# Two helices against a WYL domain: a residue-by-residue walk-through

The target is a WYL domain-containing protein from Enterobacteriaceae, and the binder is a 64-residue minibinder.

Target sequence: MPIEGEAGCGYRLLAGYDLPPLMLTTGEVEAVIAALRMVQTWSGETLAKSAESVHEKLLAVLTPEKRRVAERSRIISPNFNKFPQVKARFDLFHSAIDKCQVVHLLYEDEKGELTERDIHPLGLSFWGEVWLLVAWCEARNDYRSFRLDRCRDIHLTGNVFQERHDRSLQAFIALQKAKGYLPEK

Starting binder sequence: DFRLKKRLKELAKQMKVQNEIQVQYPQAAGNGEEPPYSDQQFKDAMIAYHQLVAEYMEVEAELN

The two are predicted to dock like this:
């Protein structure tokens, strides 16, 4: 990183760089590799491809010593869940969250009853082997959490919803914390 | 070894039981419903799940 001027003036990035060069310790390299493996195991296919791209970029710039740490890491992320359809559902919901897209959902409840509704996907949370989708449910006019493994059919309606401070993932989390239901941060 | 494979099957069953508690509590809470488990049961399930995963991985490594 070229740096000019006196202390306290900061530094200038070369044109075309998104980030300054990162100096990672061997422990930091191993932490990143572990995180990438977890993403590849449990997330959707799109995010898994991004994780693979990060992995390749990391290996290309590491010193030989740190590359060996990355390649020889014994931290694994086993997949206990055999539901490959969940990855496609993750991809659809993740994209819909980013683009504020209204989703039509056919959902199977705990009693095995199938019901349909339009939802505004707000966020995803991971609970061991199961993803929960937090969404605003139009039929309830309230938040609802849906298990991805019970989303029997999902598709985009073609409509978008407006982002709202009072109907957001952050607002949902604040409500759960106020009730004492979610762990600290 | 047949004993180790049987142990993995037992661990997977126990993991599923704990994972259902882990999921049902926040799902019910997020739906504005009374969680079907106490706060302590939820915390215990999270701890138990992670302990079972660790044991599962140890047994699996011994098989390979």
């Amino acid at each position: 990183m070229p740096i000019e001027g006196e202390a306290g003036c900061g530094y200038r990035l070369l044109a075309g760089y998104d980030l300054p060069p990162l100096m990672l310790t061997t422990g930091e390299v191993e932490a990143v590799i572990a995180a990438l493996r977890m993403v590849q195991t449990w997330s959707g296919e799109t995010l898994a491809k991004s994780a693979e791209s990060v992995h390749e970029k990391l290996l290309a710039v590491l010193t030989p010593e740190k590359r060996r740490v990355a390649e020889r890491s014994r931290i694994i992320s086993p997949n206990f869940n055999k539901f490959p359809q969940v990855k496609a559902r993750f991809d659809l919901f993740h994209s819909a969250i980013d683009k504020c897209q209204v989703v039509h959902l056919l959902y199977e409840d705990e009693k095995g009853e199938l019901t349909e509704r339009d939802i505004h996907p707000l966020g995803l949370s991971f609970w061991g082997e199961v993803w929960l989708l937090v969404a605003w449910c139009e039929a309830r006019n309230d938040y609802r959490s849906f298990r991805l493994d019970r989303c029997r059919d999902i598709h985009l309606t073609g409509n978008v919803f407006q982002e709202r401070h009072d109907r957001s993932l952050q607002a949902f989390i604040a409500l759960q914390k106020a009730k004492g239901y979610l762990p600290e941060k | 070894d047949f004993r180790l494979k049987k142990r993995l099957k037992e661990l997977a069953k126990q993991m599923k039981v704990q994972n259902e508690i882990q999921v049902q509590y926040p799902q019910a809470a997020g739906n504005g419903e009374e969680p079907p488990y106490s706060d302590q049961q939820f915390k215990d399930a999270m701890i138990a799940y992670h302990q079972l995963v660790a044991e599962y991985m140890e047994v699996e490594a011994e098989l390979n």

Every structure and every binding effect described here is computed, not measured in an experiment.

## Positions 24 to 27 and their partners on the second helix

The first variant changes four binder residues: glutamine 24 to glutamate, proline 26 to alanine, phenylalanine 42 to tyrosine and tyrosine 49 to proline. Predicted affinity falls sharply, so the starting design remains the parent. There, on the first helix, Gln24 only grazes the target's Glu110, while Pro26 rests on Trp127 and Leu132. On the second helix, Phe42 also meets Trp127, and Tyr49 lies against Gly128 and Glu129 and hydrogen-bonds to Glu129. The variant has no reliable modelled placement, so no new contacts can be compared. One likely contributor is proline 49, since proline disrupts helices and lacks tyrosine's hydroxyl, but four changes together leave the blame unassigned.

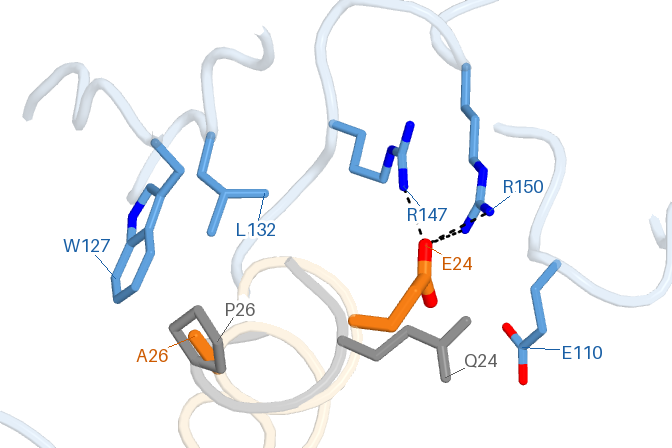
Glutamine 24 to glutamate and proline 26 to alanine, with old side chains gray, new ones orange, and the target's Glu110, Trp127 and Leu132 among the residues in blue. The close-ups each come from a single predicted structure, whose polar contacts are dashed; the text goes by what most predictions agree on, which may be fewer bonds.

The next variant combines valine 17 to threonine, proline 26 to isoleucine, glutamine 27 to tyrosine and valine 53 to methionine. Predicted affinity increases, and all four changes carry forward into the new parent. Position 17 has no steady target contact before or after. Ile26 keeps proline's contacts with Trp127 and Leu132, and Met53 trades the target's Phe80 for Pro78. The largest shift is at 27: tyrosine keeps the hydrogen bond to Tyr107 and spreads over Tyr107, Glu110, Ser145, Phe146 and Arg147, giving up glutamine's contact with Leu132 and its hydrogen bond to the Ser145 backbone. Tyrosine's broad aromatic ring may account for part of the gain, though no variant separates it from its companions.

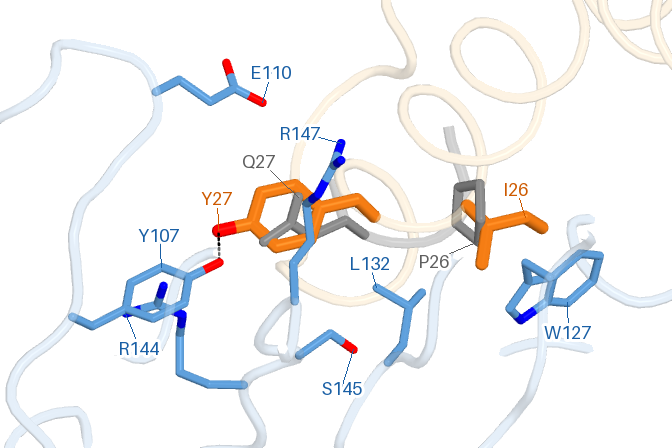
Glutamine 27 to tyrosine and proline 26 to isoleucine, beside the target's Tyr107, Glu110, Trp127, Leu132, Ser145 and Arg147.

## Position 30, near the end of the first helix

Here a single change is made, glycine 30 to tryptophan. It is predicted to improve binding, and Trp30 joins the parent. Glycine, with no side chain, only brushes the target around Ser145, Phe172 and Gln176. Tryptophan reaches Ser125, Trp127, Leu132, Val134, Ser145, Phe172, Gln176 and Leu182. There are small costs: Ile26 loses Leu132, Tyr27 loses Ser145, and the binder's Glu33 now lies near the target's Glu110, a like charge. The gain probably comes from the large nonpolar surface that tryptophan buries.

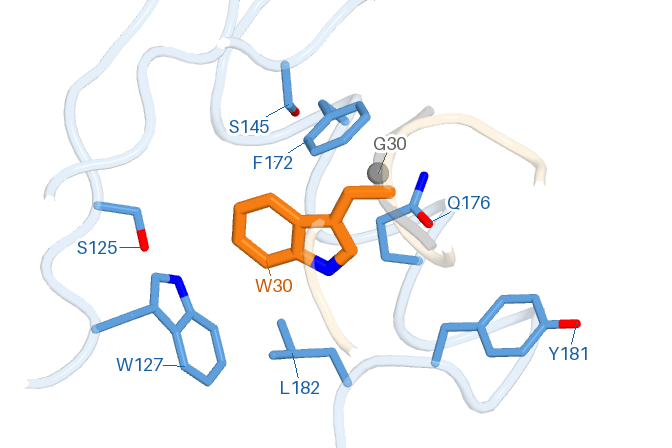
Glycine 30 to tryptophan, with the target's Ser125, Trp127, Ser145, Phe172, Gln176, Tyr181 and Leu182.

## The broader faces of both helices

This variant changes asparagine 19 to lysine, glutamate 20 to lysine, valine 23 to isoleucine and phenylalanine 42 to lysine. The modelled interaction gets much weaker, and the parent stands. In the parent, Asn19 hydrogen-bonds to the backbone of the target's Trp127 and Glu129, Glu20 forms a salt bridge with Arg147, Val23 lies against Val130 and Arg147, and Phe42 covers Trp127. None of these contacts can be traced in the variant, whose modelled position is unreliable. Lysine 20 would set positive charge against positive Arg147, a plausible part of the loss, but the four changes cannot be told apart.

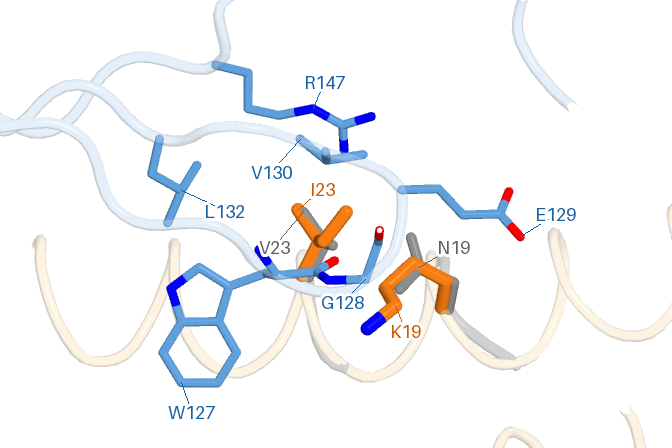
Asparagine 19 to lysine and valine 23 to isoleucine, laid onto the earlier design's pose, near the target's Trp127, Gly128, Glu129, Val130 and Arg147.

Next come methionine 15 to leucine, alanine 29 to methionine, asparagine 31 to leucine and tyrosine 49 to lysine. Together they are predicted to be very harmful, and none is kept. In the parent, Met15 touches the target's Phe80, Ala29 sits on Tyr181, Asn31 hydrogen-bonds through its side chain to the Ser145 backbone, and Tyr49 hydrogen-bonds to Glu129. The model cannot place the variant with confidence. Leucine 31 cannot form a side-chain hydrogen bond, which may matter, but this combination does not show which change does the damage.

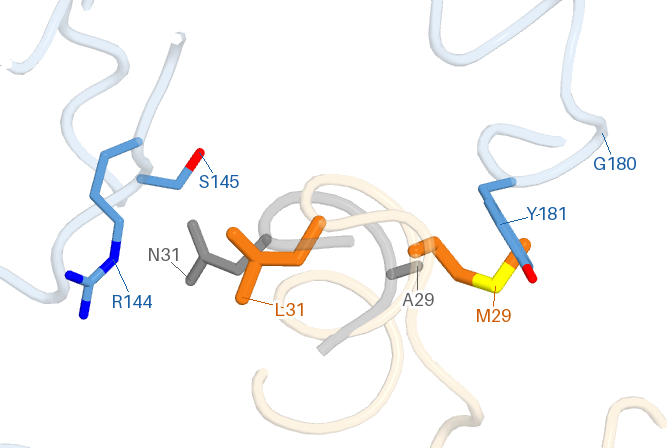
Asparagine 31 to leucine and alanine 29 to methionine, laid onto the earlier design's pose, near the target's Arg144, Ser145, Gly180 and Tyr181.

## Position 16, beside Lys82 and Glu129

One change is made on the first helix, lysine 16 to glycine. Predicted affinity rises, and Gly16 enters the parent. The contacts do not explain why. Lysine only skims the target's Glu129, and glycine makes similarly light contact with Lys82 and Glu129. Elsewhere, the binder's Glu20 no longer sits close to the like-charged Asp149, a small difference. Because glycine usually loosens helices, this result is best read as particular to this position.

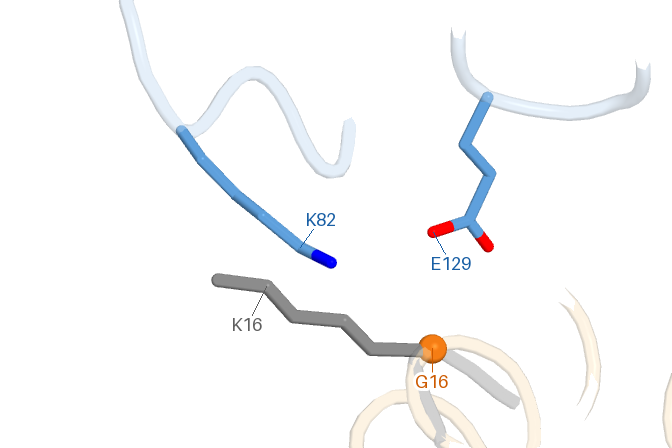
Lysine 16 to glycine, with the target's Lys82 and Glu129.

## Positions 31 and 29, beside Ser145 and Tyr181

Asparagine 31, near the end of the first helix, becomes glutamate. This single change is predicted to impair binding severely, and the parent keeps its asparagine. Asn31 lies against the target's Ser145, and its side chain hydrogen-bonds to that residue's backbone. With glutamate, the model finds no trustworthy arrangement. The inference is that the spot needs asparagine's compact, neutral amide; the positively charged Arg140 and Arg144 nearby do not rescue the acid.

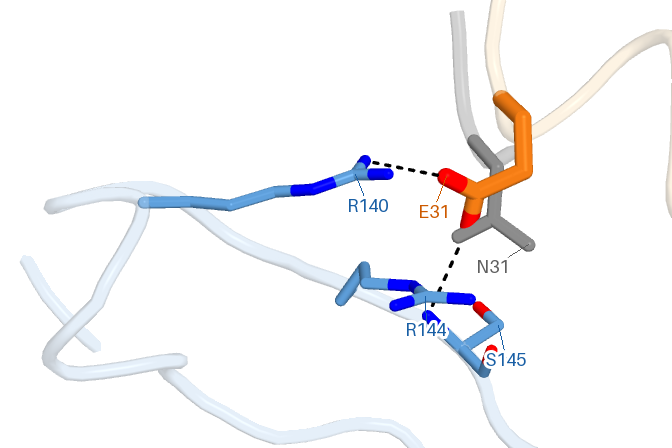
Asparagine 31 to glutamate, with the target's Arg140, Arg144 and Ser145.

Two positions earlier, alanine 29 becomes serine. Predicted affinity is essentially unchanged, so the parent is retained. Both side chains rest against the target's Tyr181, and in the variant the binder's Trp30 also touches Ser145. Serine is nearly as small as alanine, which probably explains why so little changes.

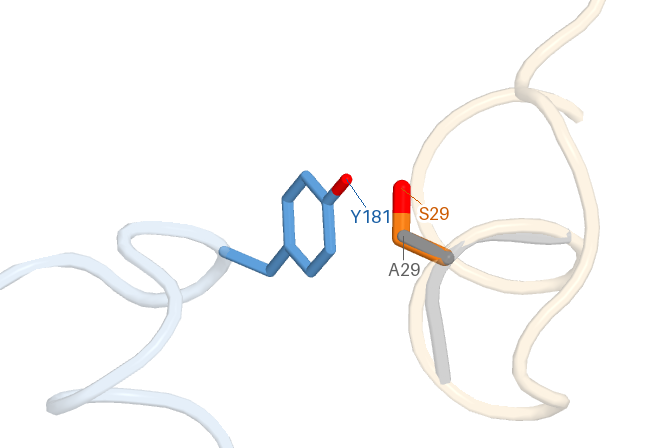
Alanine 29 to serine, with the target's Tyr181.

Back at position 31, asparagine becomes arginine. The modelled interaction gets far weaker, and the change is dropped. The parent's hydrogen bond to the Ser145 backbone has no counterpart that can be read from the variant, which lacks a dependable placement. Arginine is longer and positively charged, and the target's Arg140, Arg144 and Arg147 are close by, so crowding and repulsion are both plausible.

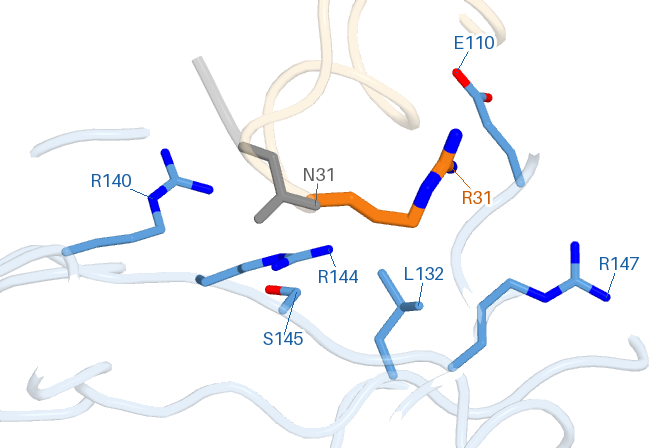
Asparagine 31 to arginine, with the target's Arg140, Arg144, Ser145 and Arg147 among the residues drawn.

## Position 23 and its surroundings

Four changes arrive together: valine 23 to leucine, isoleucine 26 to glutamate, asparagine 31 to histidine and glutamate 60 to arginine. Predicted affinity drops steeply, and the parent is unchanged. In it, Val23 meets the target's Val130 and Arg147, Ile26 rests on Trp127, Asn31 holds the Ser145 backbone, and Glu60, on the second helix, touches Ile76. No confident arrangement emerges for the variant. Glutamate 26 would put a charge where a nonpolar side chain meets Trp127, a likely handicap, though the share due to each change is unknown.

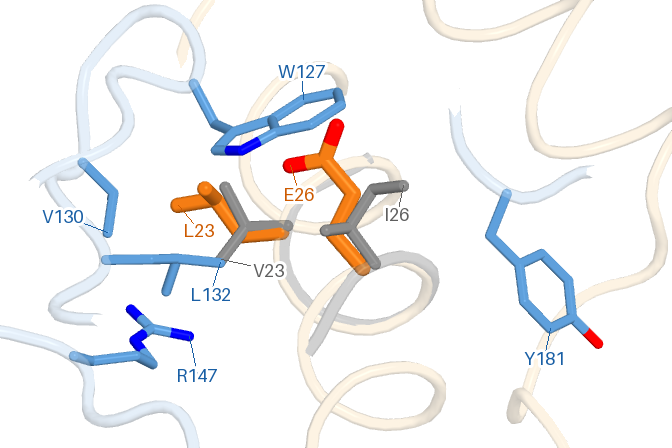
Isoleucine 26 to glutamate and valine 23 to leucine, laid onto the earlier design's pose, near the target's Trp127, Val130, Leu132, Arg147 and Tyr181.

Now valine 23 alone becomes aspartate. It is predicted to be severely harmful, and valine stays in the parent. Valine's contacts with the target's Val130 and Arg147 cannot be followed into the variant, which the model fails to place reliably. Aspartate might have been expected to attract Arg147, but it is charged and poorly suited to nonpolar Val130, which is the likelier reason for the loss.

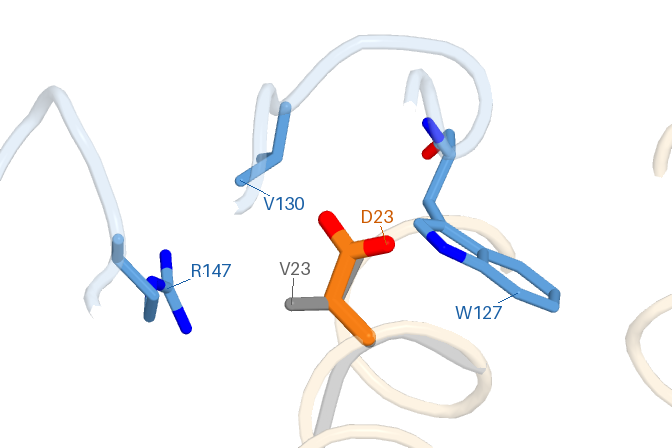
Valine 23 to aspartate, laid onto the earlier design's pose, near the target's Trp127, Val130 and Arg147.

## The end of each helix: positions 30, 29 and 60

Tryptophan 30 becomes leucine. Predicted affinity decreases plainly, though without the collapse seen in some other variants, and the parent keeps tryptophan. In the parent, Trp30 touches Ser125, Trp127, Leu132, Val134, Phe172, Gln176 and Leu182 of the target, and its side chain hydrogen-bonds to the Tyr181 backbone. Leucine keeps only Phe172 and Gln176. It is nonpolar but smaller, and probably covers too little of this surface.

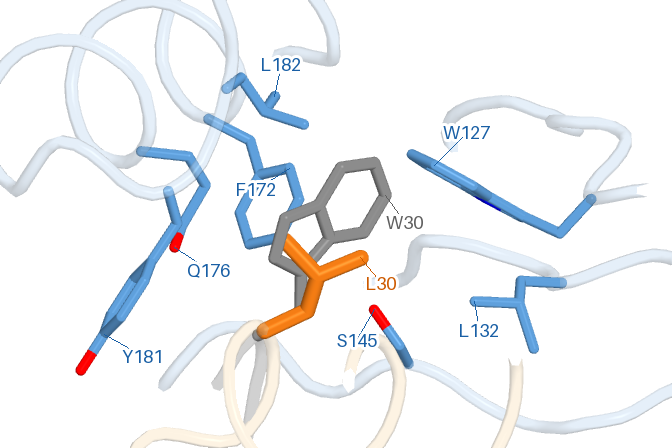
Tryptophan 30 to leucine, with the target's Trp127, Leu132, Ser145, Phe172, Gln176, Tyr181 and Leu182.

Alanine 29 becomes valine. The change is predicted to be harmless but brings no gain, so the parent stays as it is. Valine still rests on the target's Tyr181. Next door, the binder's Trp30 gains contact with Ser145 and loses its hydrogen bond to the Tyr181 backbone. A slightly larger nonpolar side chain seems to be tolerated here.

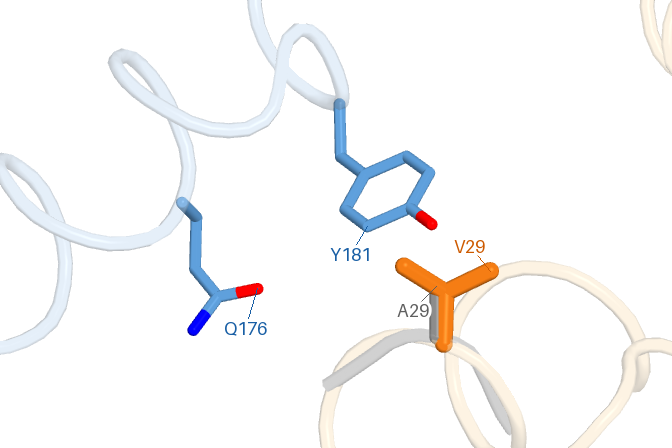
Alanine 29 to valine, with the target's Gln176 and Tyr181.

On the second helix, glutamate 60 becomes glutamine. Predicted binding is about the same, and the parent is kept. Either side chain lies against the target's Ile76. The two are similar in size and differ in charge, which suggests that the negative charge matters little here.

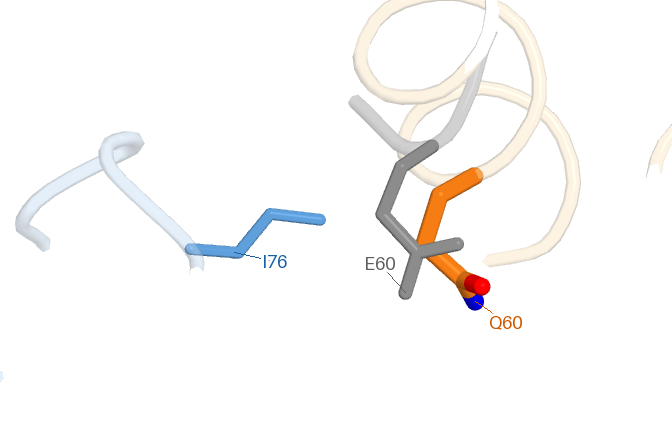
Glutamate 60 to glutamine, with the target's Ile76.

## Back along the first helix

Valine 23 becomes tryptophan. Predicted affinity falls a long way, and the change is not adopted. The parent's valine fits against the target's Val130 and Arg147, whereas the tryptophan variant has no reliable modelled pose. Tryptophan is nonpolar but far bulkier, so lack of room is the probable reason.

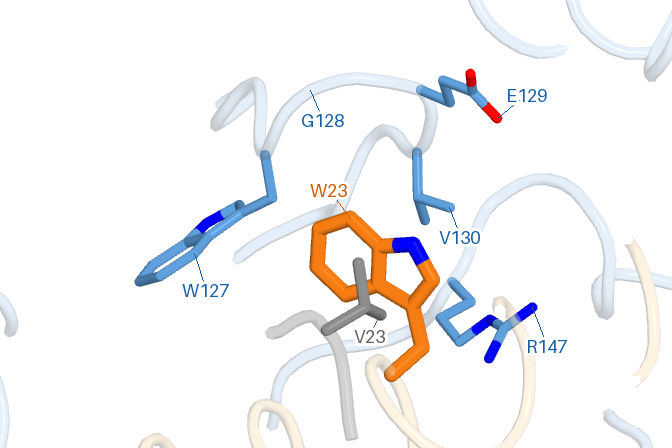
Valine 23 to tryptophan, with the target's Trp127, Gly128, Glu129, Val130 and Arg147.

Another variant changes methionine 15 to arginine, asparagine 19 to histidine, tyrosine 27 to asparagine and tryptophan 30 to valine. The set is predicted to weaken binding greatly, and the parent survives intact. At stake are Met15 on the target's Phe80, Asn19's hydrogen bonds to the Trp127 and Glu129 backbones, Tyr27's hydrogen bond to Tyr107, and Trp30's wide contact. The variant cannot be positioned with confidence. Losing two large aromatic side chains at once may contribute, but the individual effects stay hidden.

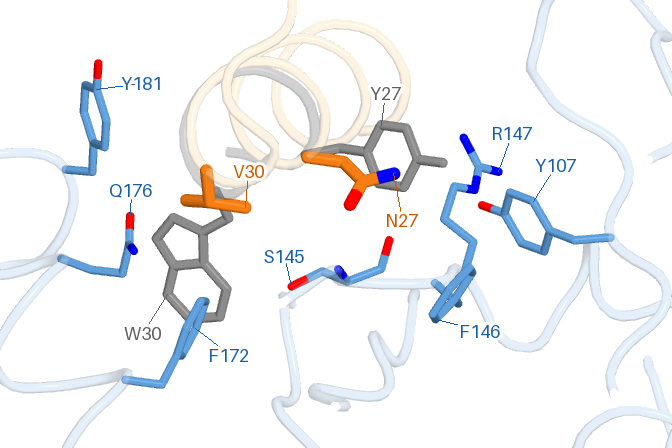
Tryptophan 30 to valine and tyrosine 27 to asparagine, with the target's Tyr107, Ser145, Phe146, Arg147, Phe172, Gln176 and Tyr181.

Glutamate 20 becomes arginine. The modelled interaction gets plainly weaker, and glutamate remains. Its salt bridge with the target's Arg147 disappears, and arginine finds no steady partner. The binder's Phe42 gains contact with Trp127 and Tyr49 with Gly128, but these do not make up the difference. Arginine facing arginine is repulsive, which fits the loss.

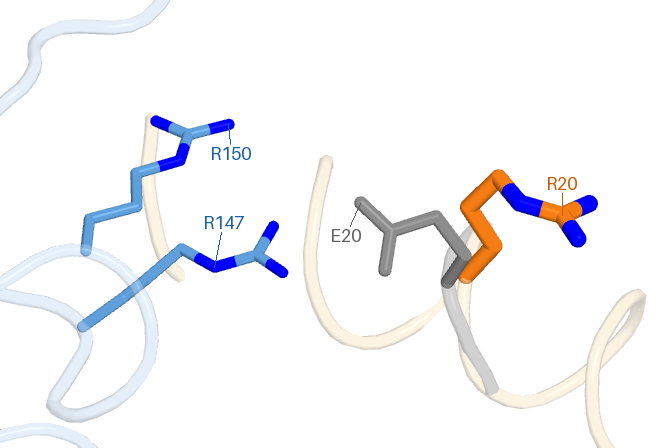
Glutamate 20 to arginine, with the target's Arg147 and Arg150.

The best design is therefore the parent that carries Gly16, Thr17, Ile26, Tyr27, Trp30 and Met53. Its predicted affinity is far better than that of the starting design, and its modelled interface is confident.

Final binder sequence: DFRLKKRLKELAKQMGTQNEIQVQYIYAAWNGEEPPYSDQQFKDAMIAYHQLMAEYMEVEAELN

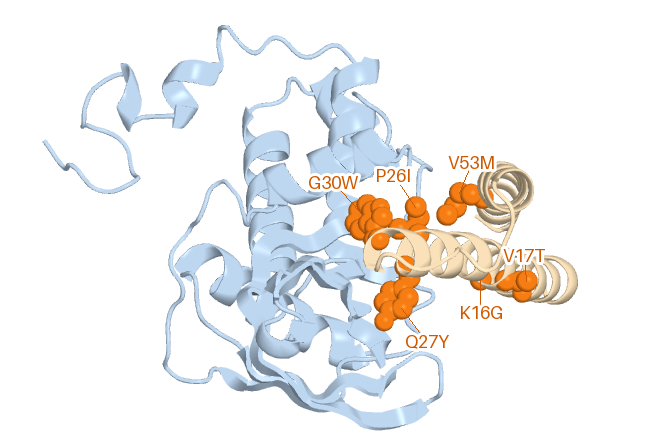
The whole final complex, with the target pale blue, the binder pale orange, and the side chains that differ from the start as orange spheres.

## What this target wants from a binder

The predictions favor a first helix that carries most of the interface. At position 30 they favor a large aromatic side chain: tryptophan improves on glycine, and leucine gives up part of the gain. At 31 they favor asparagine, whose side chain reaches the Ser145 backbone; glutamate and arginine each fail alone. At 23 they favor compact, nonpolar valine over charged aspartate or bulky tryptophan. At 20 they favor a negative charge facing Arg147 and disfavor a positive one.

Other preferences are less certain because the changes came in groups. Tyrosine 27 and isoleucine 26 belong to a helpful set, while asparagine 27 and glutamate 26 belong to harmful ones. Keeping Asn19 near Trp127 and Glu129, and Met15 on Phe80, also looks prudent. On the second helix, Tyr49 contacts Glu129, and Tyr56, Met57 and Glu60 lie along the loop from Ile76 to Phe80; proline or lysine at 49 appears only in failed combinations.

Some positions are forgiving. Alanine, serine and valine are predicted to serve equally well at 29, as are glutamate and glutamine at 60. Glycine at 16 is favored for reasons the contacts leave open. Overall, the predictions favor broad aromatic cover over the nonpolar surface around Trp127 and Phe172, well-matched polar contacts at its edges, and avoiding misplaced charge or excess bulk where the fit is close.